# Fitting a nanobody to an ArsR-type domain

The surface covered by the nanobody is a stretch of strand, an adjoining loop and the start of a helix, with acidic and basic side chains set among prolines and an aromatic ring. It belongs to an HTH arsR-type domain-containing protein from Pseudomonadota.

Target sequence: MDEIHAVSALSALAQTSRLQVFRLLVRNGPAGLAAGDIAQKLAIPHNTLSTHLAILTRAGLLDSTRFGRSIVYRIDPEGIQQLLNHLIQDCCNGKPELCGPLLSSPSARRRTATT

Starting nanobody: QVQLAETGGGLVQPGGARTLSCAASESSIKIVFMGWYRQAPGKPRELVAEIFSSGLELYGDSLKGRFTISRDNAANTVNLQMNNLAPEDTALYYCNAKVVRGDRKRRYWGQGTQVTVSS

Folding the sequences together gives this model.
């Protein structure tokens, strides 16, 4: 992720409703939520939410899937990983204890391997 | 046009196991992820599992840890191991892939394979 794309992603999160949408979808997990359910849970008007979802998706922070007339949104793991990597890549040069917990989660290569 | 071929569906007794496989038709495509969704009669289609090119695995909440996704990158194939199957797992299982096409990412779906768990 280059700096222009990182600024775009941060700008997409720099609004109260968009941050609330983002955090709701983080808590919800990979199954996602339909736009109507997001609007209901956050009490956001549908037309305003539609604009927020478009901004977050264009910035690479959300992934969407169409099921018939419904669009389901979830966090885009690739987009989030690239943003976090950009933010912390250089912060620990010479001060590893400041970033130790963040660096203990390298690029998500594997959740778990049982077999 | 990427085509996804599902295999492994069929009739299974409760408590049984089954492996679904999905192969992508094009060998020189850049896959972002491959995975599975399912749709039971009268219910919305739901995420079962996805595996990203990075190795990240995502699972739907309804699986209760009974399903495992894996991939063979050499064959562009994803497998879903399903264990301890129950009647509520009866559904049409769809292969899903997100692929890089030029400067865009496109999502493709298979035709689906039926898994029926008889009581």

Nobody has measured binding here; every structure and outcome is a computed prediction. Residues are numbered sequentially along each chain, without an antibody numbering scheme. Each variant is made from, and compared with, the best design so far, called the parent. All changes are in the binder.

At the start, the binder's framework residues Tyr37, Arg45 and Trp109 lie against target Phe67. Its CDR2 loop reaches target Pro30, Arg74 and Pro77, while CDR3 forms salt bridges with target Asp63 and Glu78.

## The prolines and the charged surface beside them

Would the binder be predicted to bind better or worse after Leu58Val, in CDR2?

Result: Worse, apparently, so leucine stays. Both side chains rest on target Pro30. Valine is shorter and may fill the space less well, but the contacts show no clear cause.

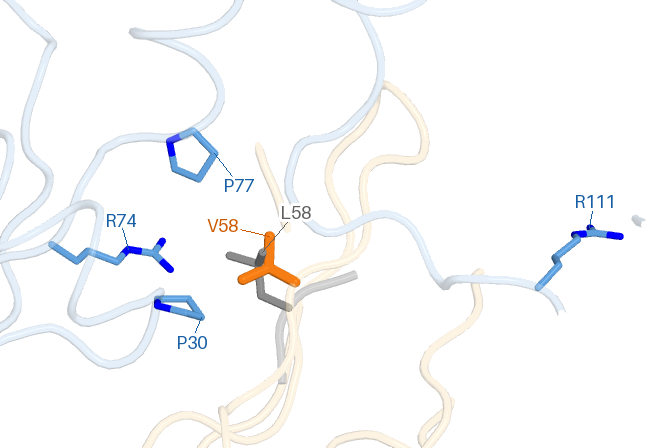
Leu58Val near target Pro30, Arg74 and Pro77, with the old side chain gray, the new one orange and target residues blue, as in all the close-ups. Only one of the repeated predictions is pictured each time, with dashes for its possible hydrogen bonds; the discussion ignores those that don't recur across predictions.

Could Val32Tyr, in CDR1, give the binder a tighter predicted hold on the target?

Result: Yes, a tighter hold, and this variant becomes the parent. Valine only grazes target Glu78. Tyrosine lies against both Asp76 and Glu78 and hydrogen-bonds to Asp76, while binder Ser54 gains a hydrogen bond to Glu78. A long ring tipped with a hydrogen-bond donor seems well suited to this acidic patch.

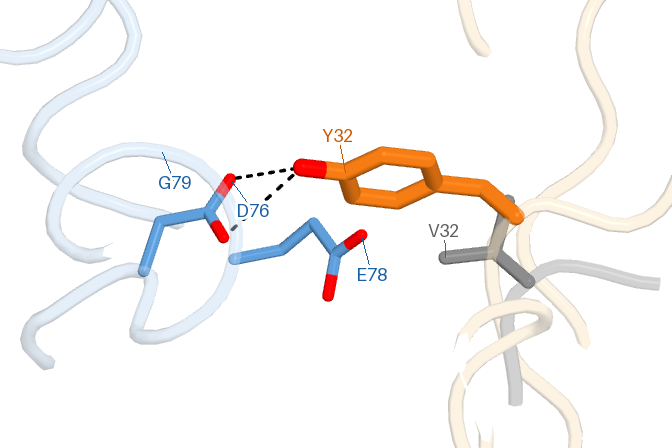
Val32Tyr beside target Asp76, Glu78 and Gly79.

How does the Asp103Gly variant, altered in CDR3, compare with the parent in predicted affinity?

Result: It matches the parent closely and is not kept. Neither residue has a lasting contact with the target. Binder Lys105 gains a salt bridge to target Asp76, but an added ion pair need not pay off, perhaps because both charges are already well served by water.

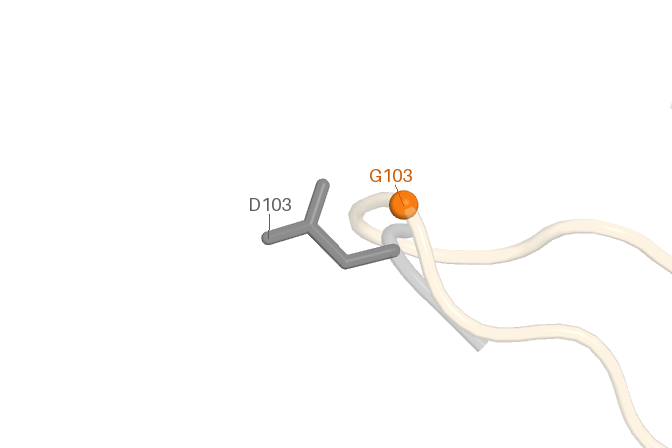
Asp103Gly, with no target residue close enough to be drawn.

Is the modelled interaction likely to be reinforced by Arg107Gln, also in CDR3?

Result: No, likely undermined, so arginine stays. Arginine forms a salt bridge with target Asp63 and hydrogen-bonds to Thr65 and the backbone of Ser64. Glutamine keeps only the bond and packing with Thr65. In this parent, those losses seem to outweigh any relief from removing a positive charge near target Arg74.

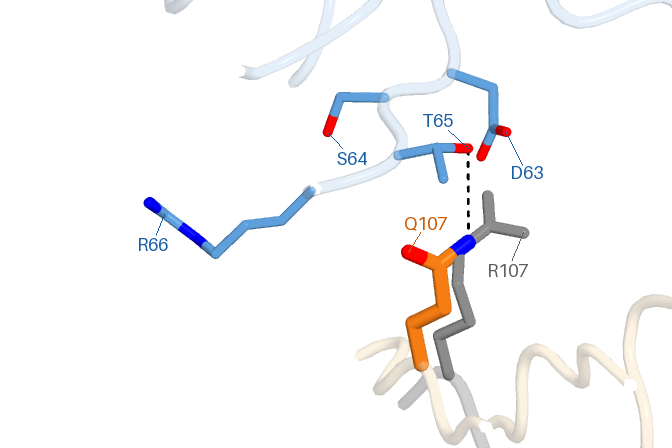
Arg107Gln beside target Asp63, Ser64 and Thr65.

Is the CDR2 variant Leu58Ile predicted to improve on the parent?

Result: No, they are roughly equal, and leucine remains. In this parent leucine touches target Pro30 and Pro77, whereas isoleucine touches only Pro77. Set beside valine, this suggests that hydrophobic bulk matters more here than contact with Pro30 itself.

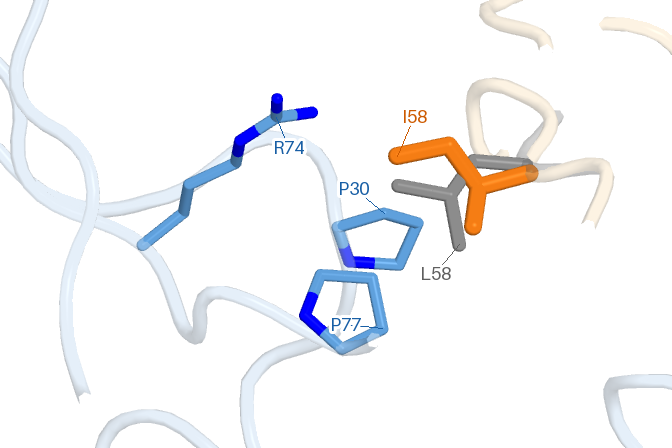
Leu58Ile near target Pro30, Arg74 and Pro77.

## Around target Asp76 and Glu78

Should we expect better or worse binding after Glu50Asp and Ser54Tyr in CDR2, together with Lys98Ile in CDR3?

Result: Far worse, by prediction, and all three are dropped. In the parent, Glu50 pairs with target Arg74, Ser54 hydrogen-bonds to Glu78 and Lys98 pairs with Asp63. The variant has no reliable placement on the target. Shortening the acid, enlarging the serine or removing the positive charge could each be responsible.

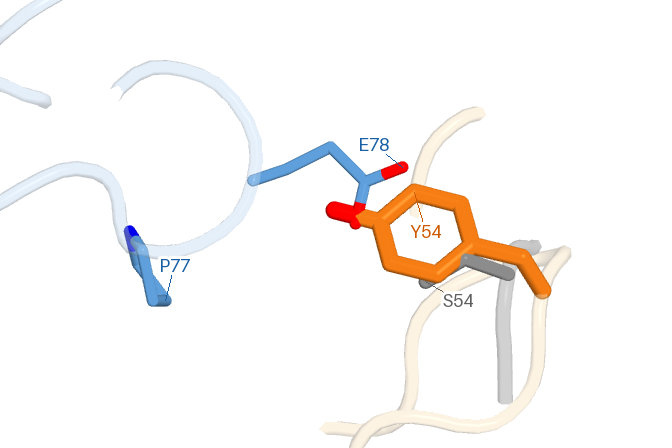
Ser54Tyr, overlaid on the parent's pose, beside target Pro77 and Glu78.

Could Tyr32Phe tighten the predicted hold?

Result: No, the hold is much looser, so tyrosine stays. Phenylalanine still lies against target Asp76 and Glu78 but cannot hydrogen-bond to Asp76. The binder shifts, its Leu58 leaves target Pro77, and its Lys105 pairs with Asp76. Since only a hydroxyl is removed, that group probably helps to set the binder's position.

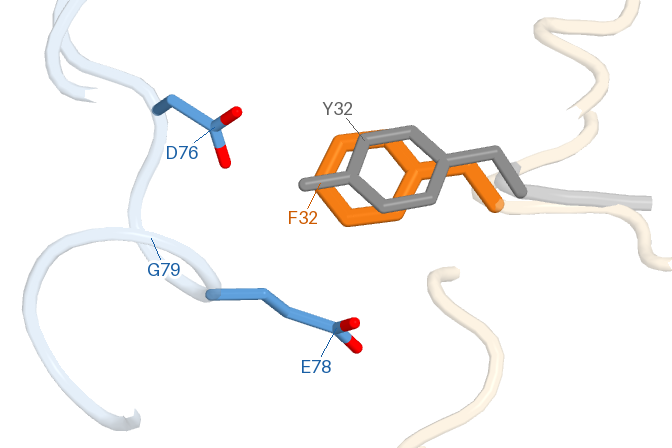
Tyr32Phe beside target Asp76, Glu78 and Gly79.

How does a variant with Tyr32Trp, Leu56His and Arg107Ser, one change in each CDR, compare in predicted affinity?

Result: It falls far short of the parent and is discarded. No dependable complex emerges. The changes replace the hydroxyl that binds target Asp76, make a hydrophobic neighbor of Pro77 more polar, and remove a salt-bridge partner of Asp63. Their separate costs are unknown.

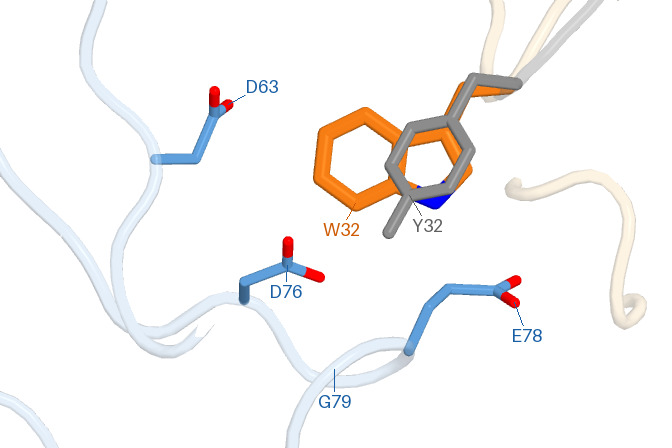
Tyr32Trp near target Asp63, Asp76 and Glu78.

Is Tyr32Gly likely to reinforce the modelled interaction?

Result: No, it likely undermines it, and tyrosine again remains. Glycine merely brushes target Glu78. Binder Ser54 loses its bond to Glu78 and binder Leu58 its contact with Pro77, so the tyrosine appears to support CDR2 as well. The contacts do not explain why losing the whole side chain costs less than losing just the hydroxyl.

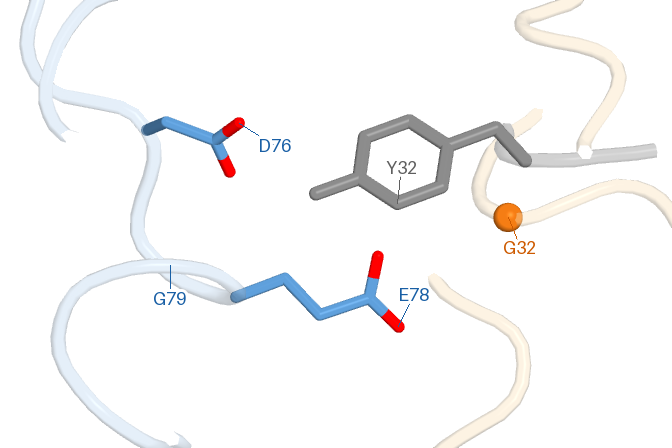
Tyr32Gly beside target Asp76, Glu78 and Gly79.

## Target Pro77 and the neighboring strand

Is Leu56Phe, in CDR2, predicted to be an improvement?

Result: No, it is roughly equal, and leucine is retained. Either side chain rests on target Pro77. The proline ring offers a small nonpolar surface, which leucine may already cover adequately.

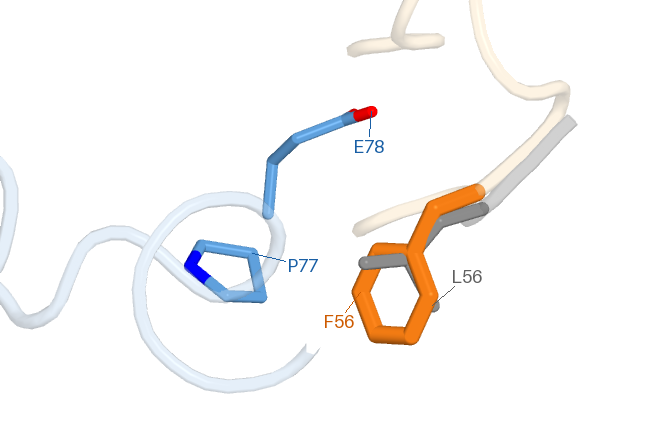
Leu56Phe beside target Pro77 and Glu78.

Would predicted binding be better or worse after Arg107His?

Result: Much worse, so arginine stays. Histidine still touches target Thr65 but makes neither the salt bridge to Asp63 nor the hydrogen bonds to Ser64 and Thr65. Binder Lys98 picks up a bond to the Ser64 backbone, evidently without making up the loss. Shorter and mostly uncharged, histidine seems a poor substitute in this parent.

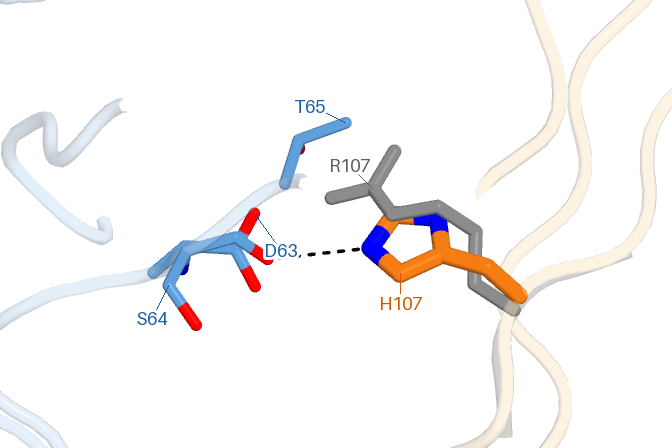
Arg107His beside target Asp63, Ser64 and Thr65.

Could Phe33Gln in CDR1, with Glu50Gln and Leu58Lys in CDR2, give a tighter predicted hold?

Result: No, a far looser one, and none is kept. The variant cannot be placed with confidence. It gives up a ring that skims target Asp63 and Arg74, neutralizes the partner of Arg74, and puts a charge where leucine meets the two prolines. Any of these might contribute.

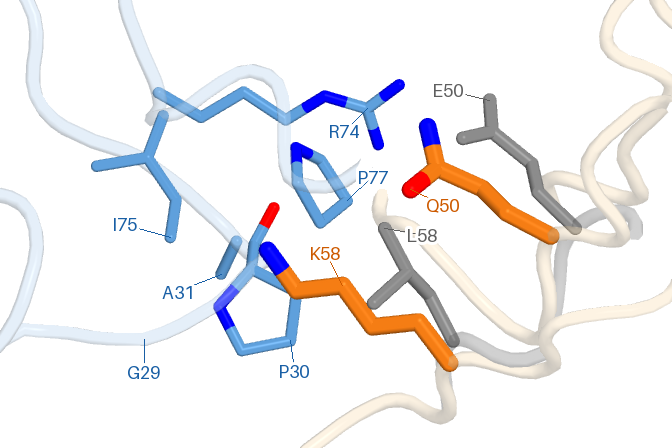
Leu58Lys and Glu50Gln, overlaid on the parent's pose, near target Pro30, Arg74 and Pro77.

## Beside target Arg74 and Asp63

How does Phe52Tyr, in CDR2, compare with the parent in predicted affinity?

Result: It outperforms the parent and takes its place. The ring still lies against target Pro77 and Glu78, and the tyrosine adds a hydrogen bond to Arg74. The likely advantage is a new polar contact with no sacrifice of packing.

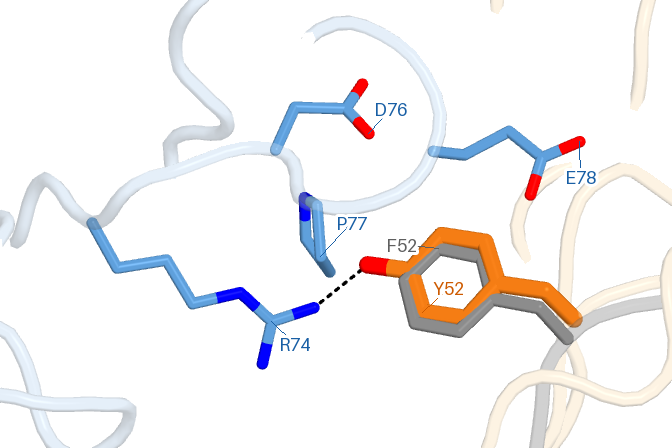
Phe52Tyr among target Arg74, Asp76, Pro77 and Glu78.

Is the modelled interaction likely to be reinforced by Phe33Trp?

Result: No, likely undermined, and by a wide margin, so phenylalanine stays. Its packing against target Asp63 gives way to a hydrogen bond from tryptophan, and binder Arg107 no longer sits close to target Arg74. Both sound helpful, so the contacts leave the result unexplained. The larger double ring may simply fit poorly.

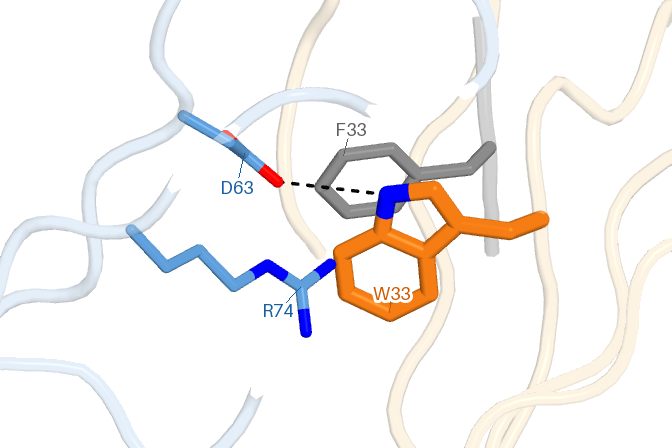
Phe33Trp beside target Asp63 and Arg74.

Is Phe33Tyr, combined with Arg104Glu and Arg107Asn in CDR3, predicted to improve on the parent?

Result: Yes, an improvement, and all three are carried forward. Tyr33 keeps the packing on target Asp63 and hydrogen-bonds to both Asp63 and Arg74. Position 104 loses a positive charge near target Arg58, and its glutamate makes no stable contact. Asn107 only skims target Ser64 and Thr65, giving up the bond to Thr65 and the bridge to Asp63 but also the repulsion with Arg74.

The binder shifts: its Lys98 gains a bond to the Ser64 backbone, and its Tyr52 loses the bond to Arg74. The new tyrosine bonds and reduced repulsion may offset these losses, but no change can be credited alone.

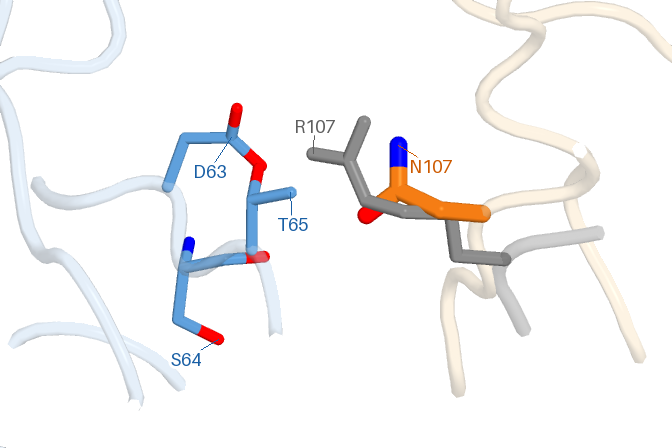
Arg107Asn beside target Asp63, Ser64 and Thr65.

## Where CDR2 meets the helix

Would predicted binding be better or worse after Tyr52Ala, Leu58Gln and Lys98Leu together?

Result: Far worse, and the parent stands. No trustworthy pose is found. In the parent, Tyr52 and Leu58 cover target Pro77, while Lys98 binds Asp63 and the Ser64 backbone. Stripping away nonpolar surface and a charged anchor at once leaves the cause unresolved.

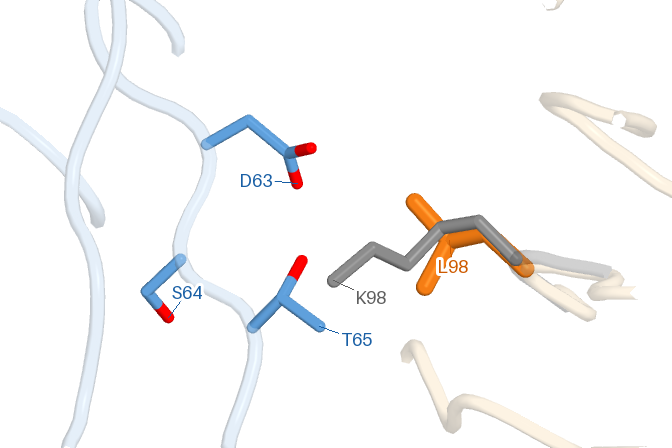
Lys98Leu, overlaid on the parent's pose, beside target Asp63, Ser64 and Thr65.

Could Tyr52Leu alone tighten the predicted hold?

Result: No, the hold is much looser, so tyrosine stays. With leucine in place of the ring on target Pro77 and Glu78, the model finds no convincing arrangement. Hydrophobicity alone seems insufficient; a flat aromatic face probably fits the proline better.

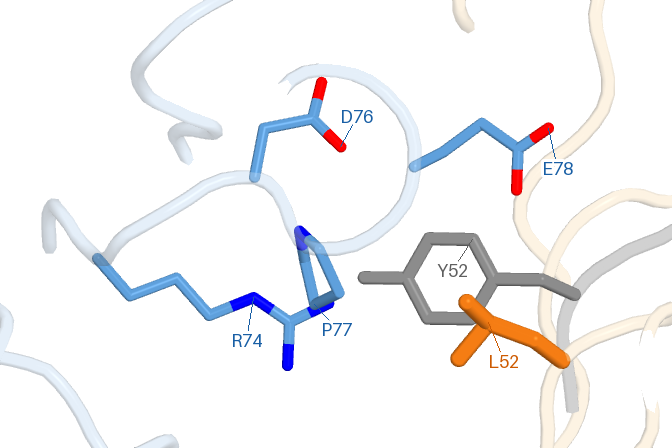
Tyr52Leu among target Arg74, Asp76, Pro77 and Glu78.

How does a CDR2 variant with Tyr52Val, Ser54Asp and Gly55Tyr compare in predicted affinity?

Result: It falls far short and is set aside, its position on the target uncertain. The ring on target Pro77 is removed, an acid replaces the serine that bonds to acidic Glu78, and a bulky residue replaces a glycine that grazes target Arg110 and Ala113. Lost packing, repulsion and crowding are all plausible causes.

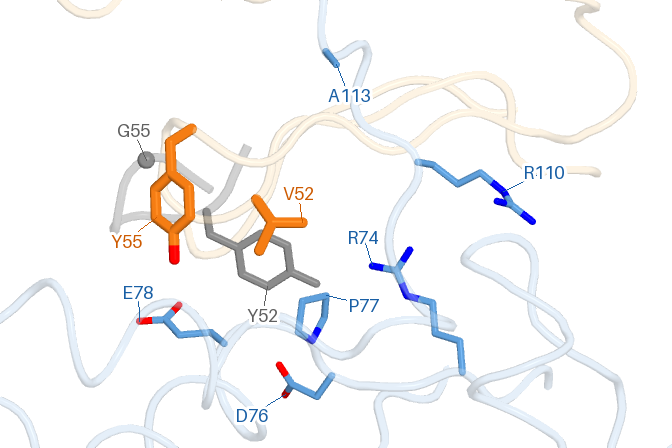
Tyr52Val and Gly55Tyr near target Pro77, Glu78, Arg110 and Ala113.

Are Tyr33Ile, Tyr52Lys and Tyr59Trp together likely to reinforce the modelled interaction?

Result: No, they likely undermine it severely, and none is kept. Lys52 forms salt bridges with target Asp76 and Glu78 but leaves Pro77. Ile33 lacks the hydrogen bonds to Asp63 and Arg74, and Trp59, in CDR2, hardly reaches Pro30, like the tyrosine before it.

The binder shifts, and its Tyr32 loses its packing on Asp76 and Glu78. Binder Leu56 moves from Pro77 to Glu78, Leu58 meets Arg74, and Tyr37 bonds to Thr65. The new contacts apparently cannot replace the old fit, though the three changes cannot be separated.

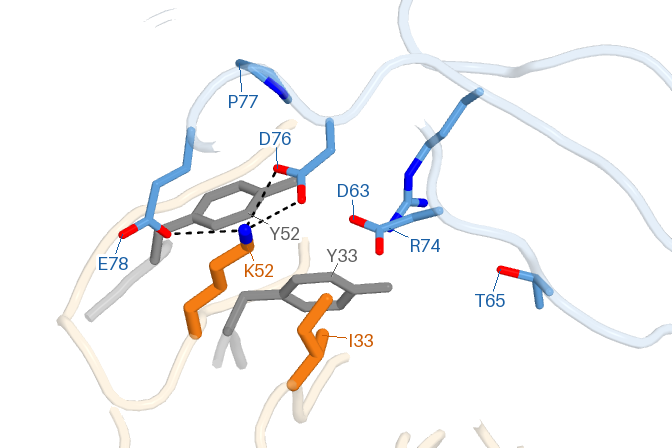
Tyr52Lys and Tyr33Ile near target Asp63, Arg74, Asp76, Pro77 and Glu78.

## What this surface asks of a binder

The best design carries Val32Tyr, Phe33Tyr, Phe52Tyr, Arg104Glu and Arg107Asn. It is predicted to bind far better than the starting nanobody, with a confidently modelled interface.

Final nanobody: QVQLAETGGGLVQPGGARTLSCAASESSIKIYYMGWYRQAPGKPRELVAEIYSSGLELYGDSLKGRFTISRDNAANTVNLQMNNLAPEDTALYYCNAKVVRGDEKRNYWGQGTQVTVSS

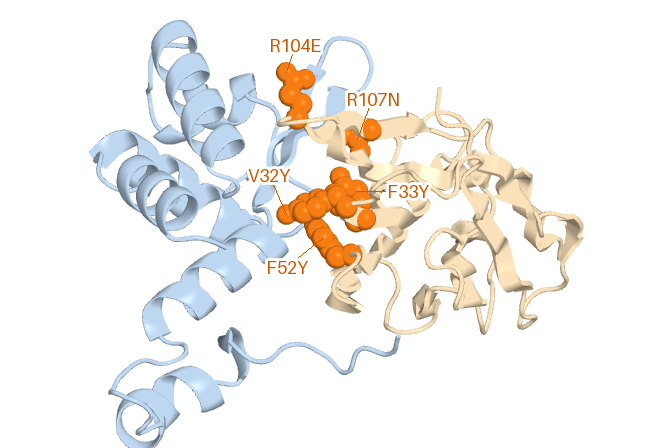
The final complex, with the target pale blue, the binder pale orange and side chains that differ from the start as orange spheres.

The predictions favor tyrosines that both pack and hydrogen-bond: binder Tyr32 at target Asp76 and Glu78, and binder Tyr33 between target Asp63 and Arg74, although the latter is tested only alongside other changes. They also favor an aromatic ring at binder position 52 over target Pro77, flanked by sizeable hydrophobic residues at 56 and 58.

Around these, the favored design keeps binder Glu50 paired with target Arg74, Lys98 with Asp63, and the small donor Ser54 with Glu78, though none is tested singly. Its framework residues Tyr37, Arg45 and Trp109 cover target Phe67, and Leu47 meets Pro30.

The predictions argue against removing the hydroxyl at binder position 32, placing tryptophan at 33, giving up the ring at 52 or shrinking 58 to valine. Replacing binder Arg107 is unfavorable in both single changes and succeeds only as part of a combination. Extra salt bridges or hydrogen bonds are no guarantee: this target appears to reward polar contacts most when the packing around them is preserved.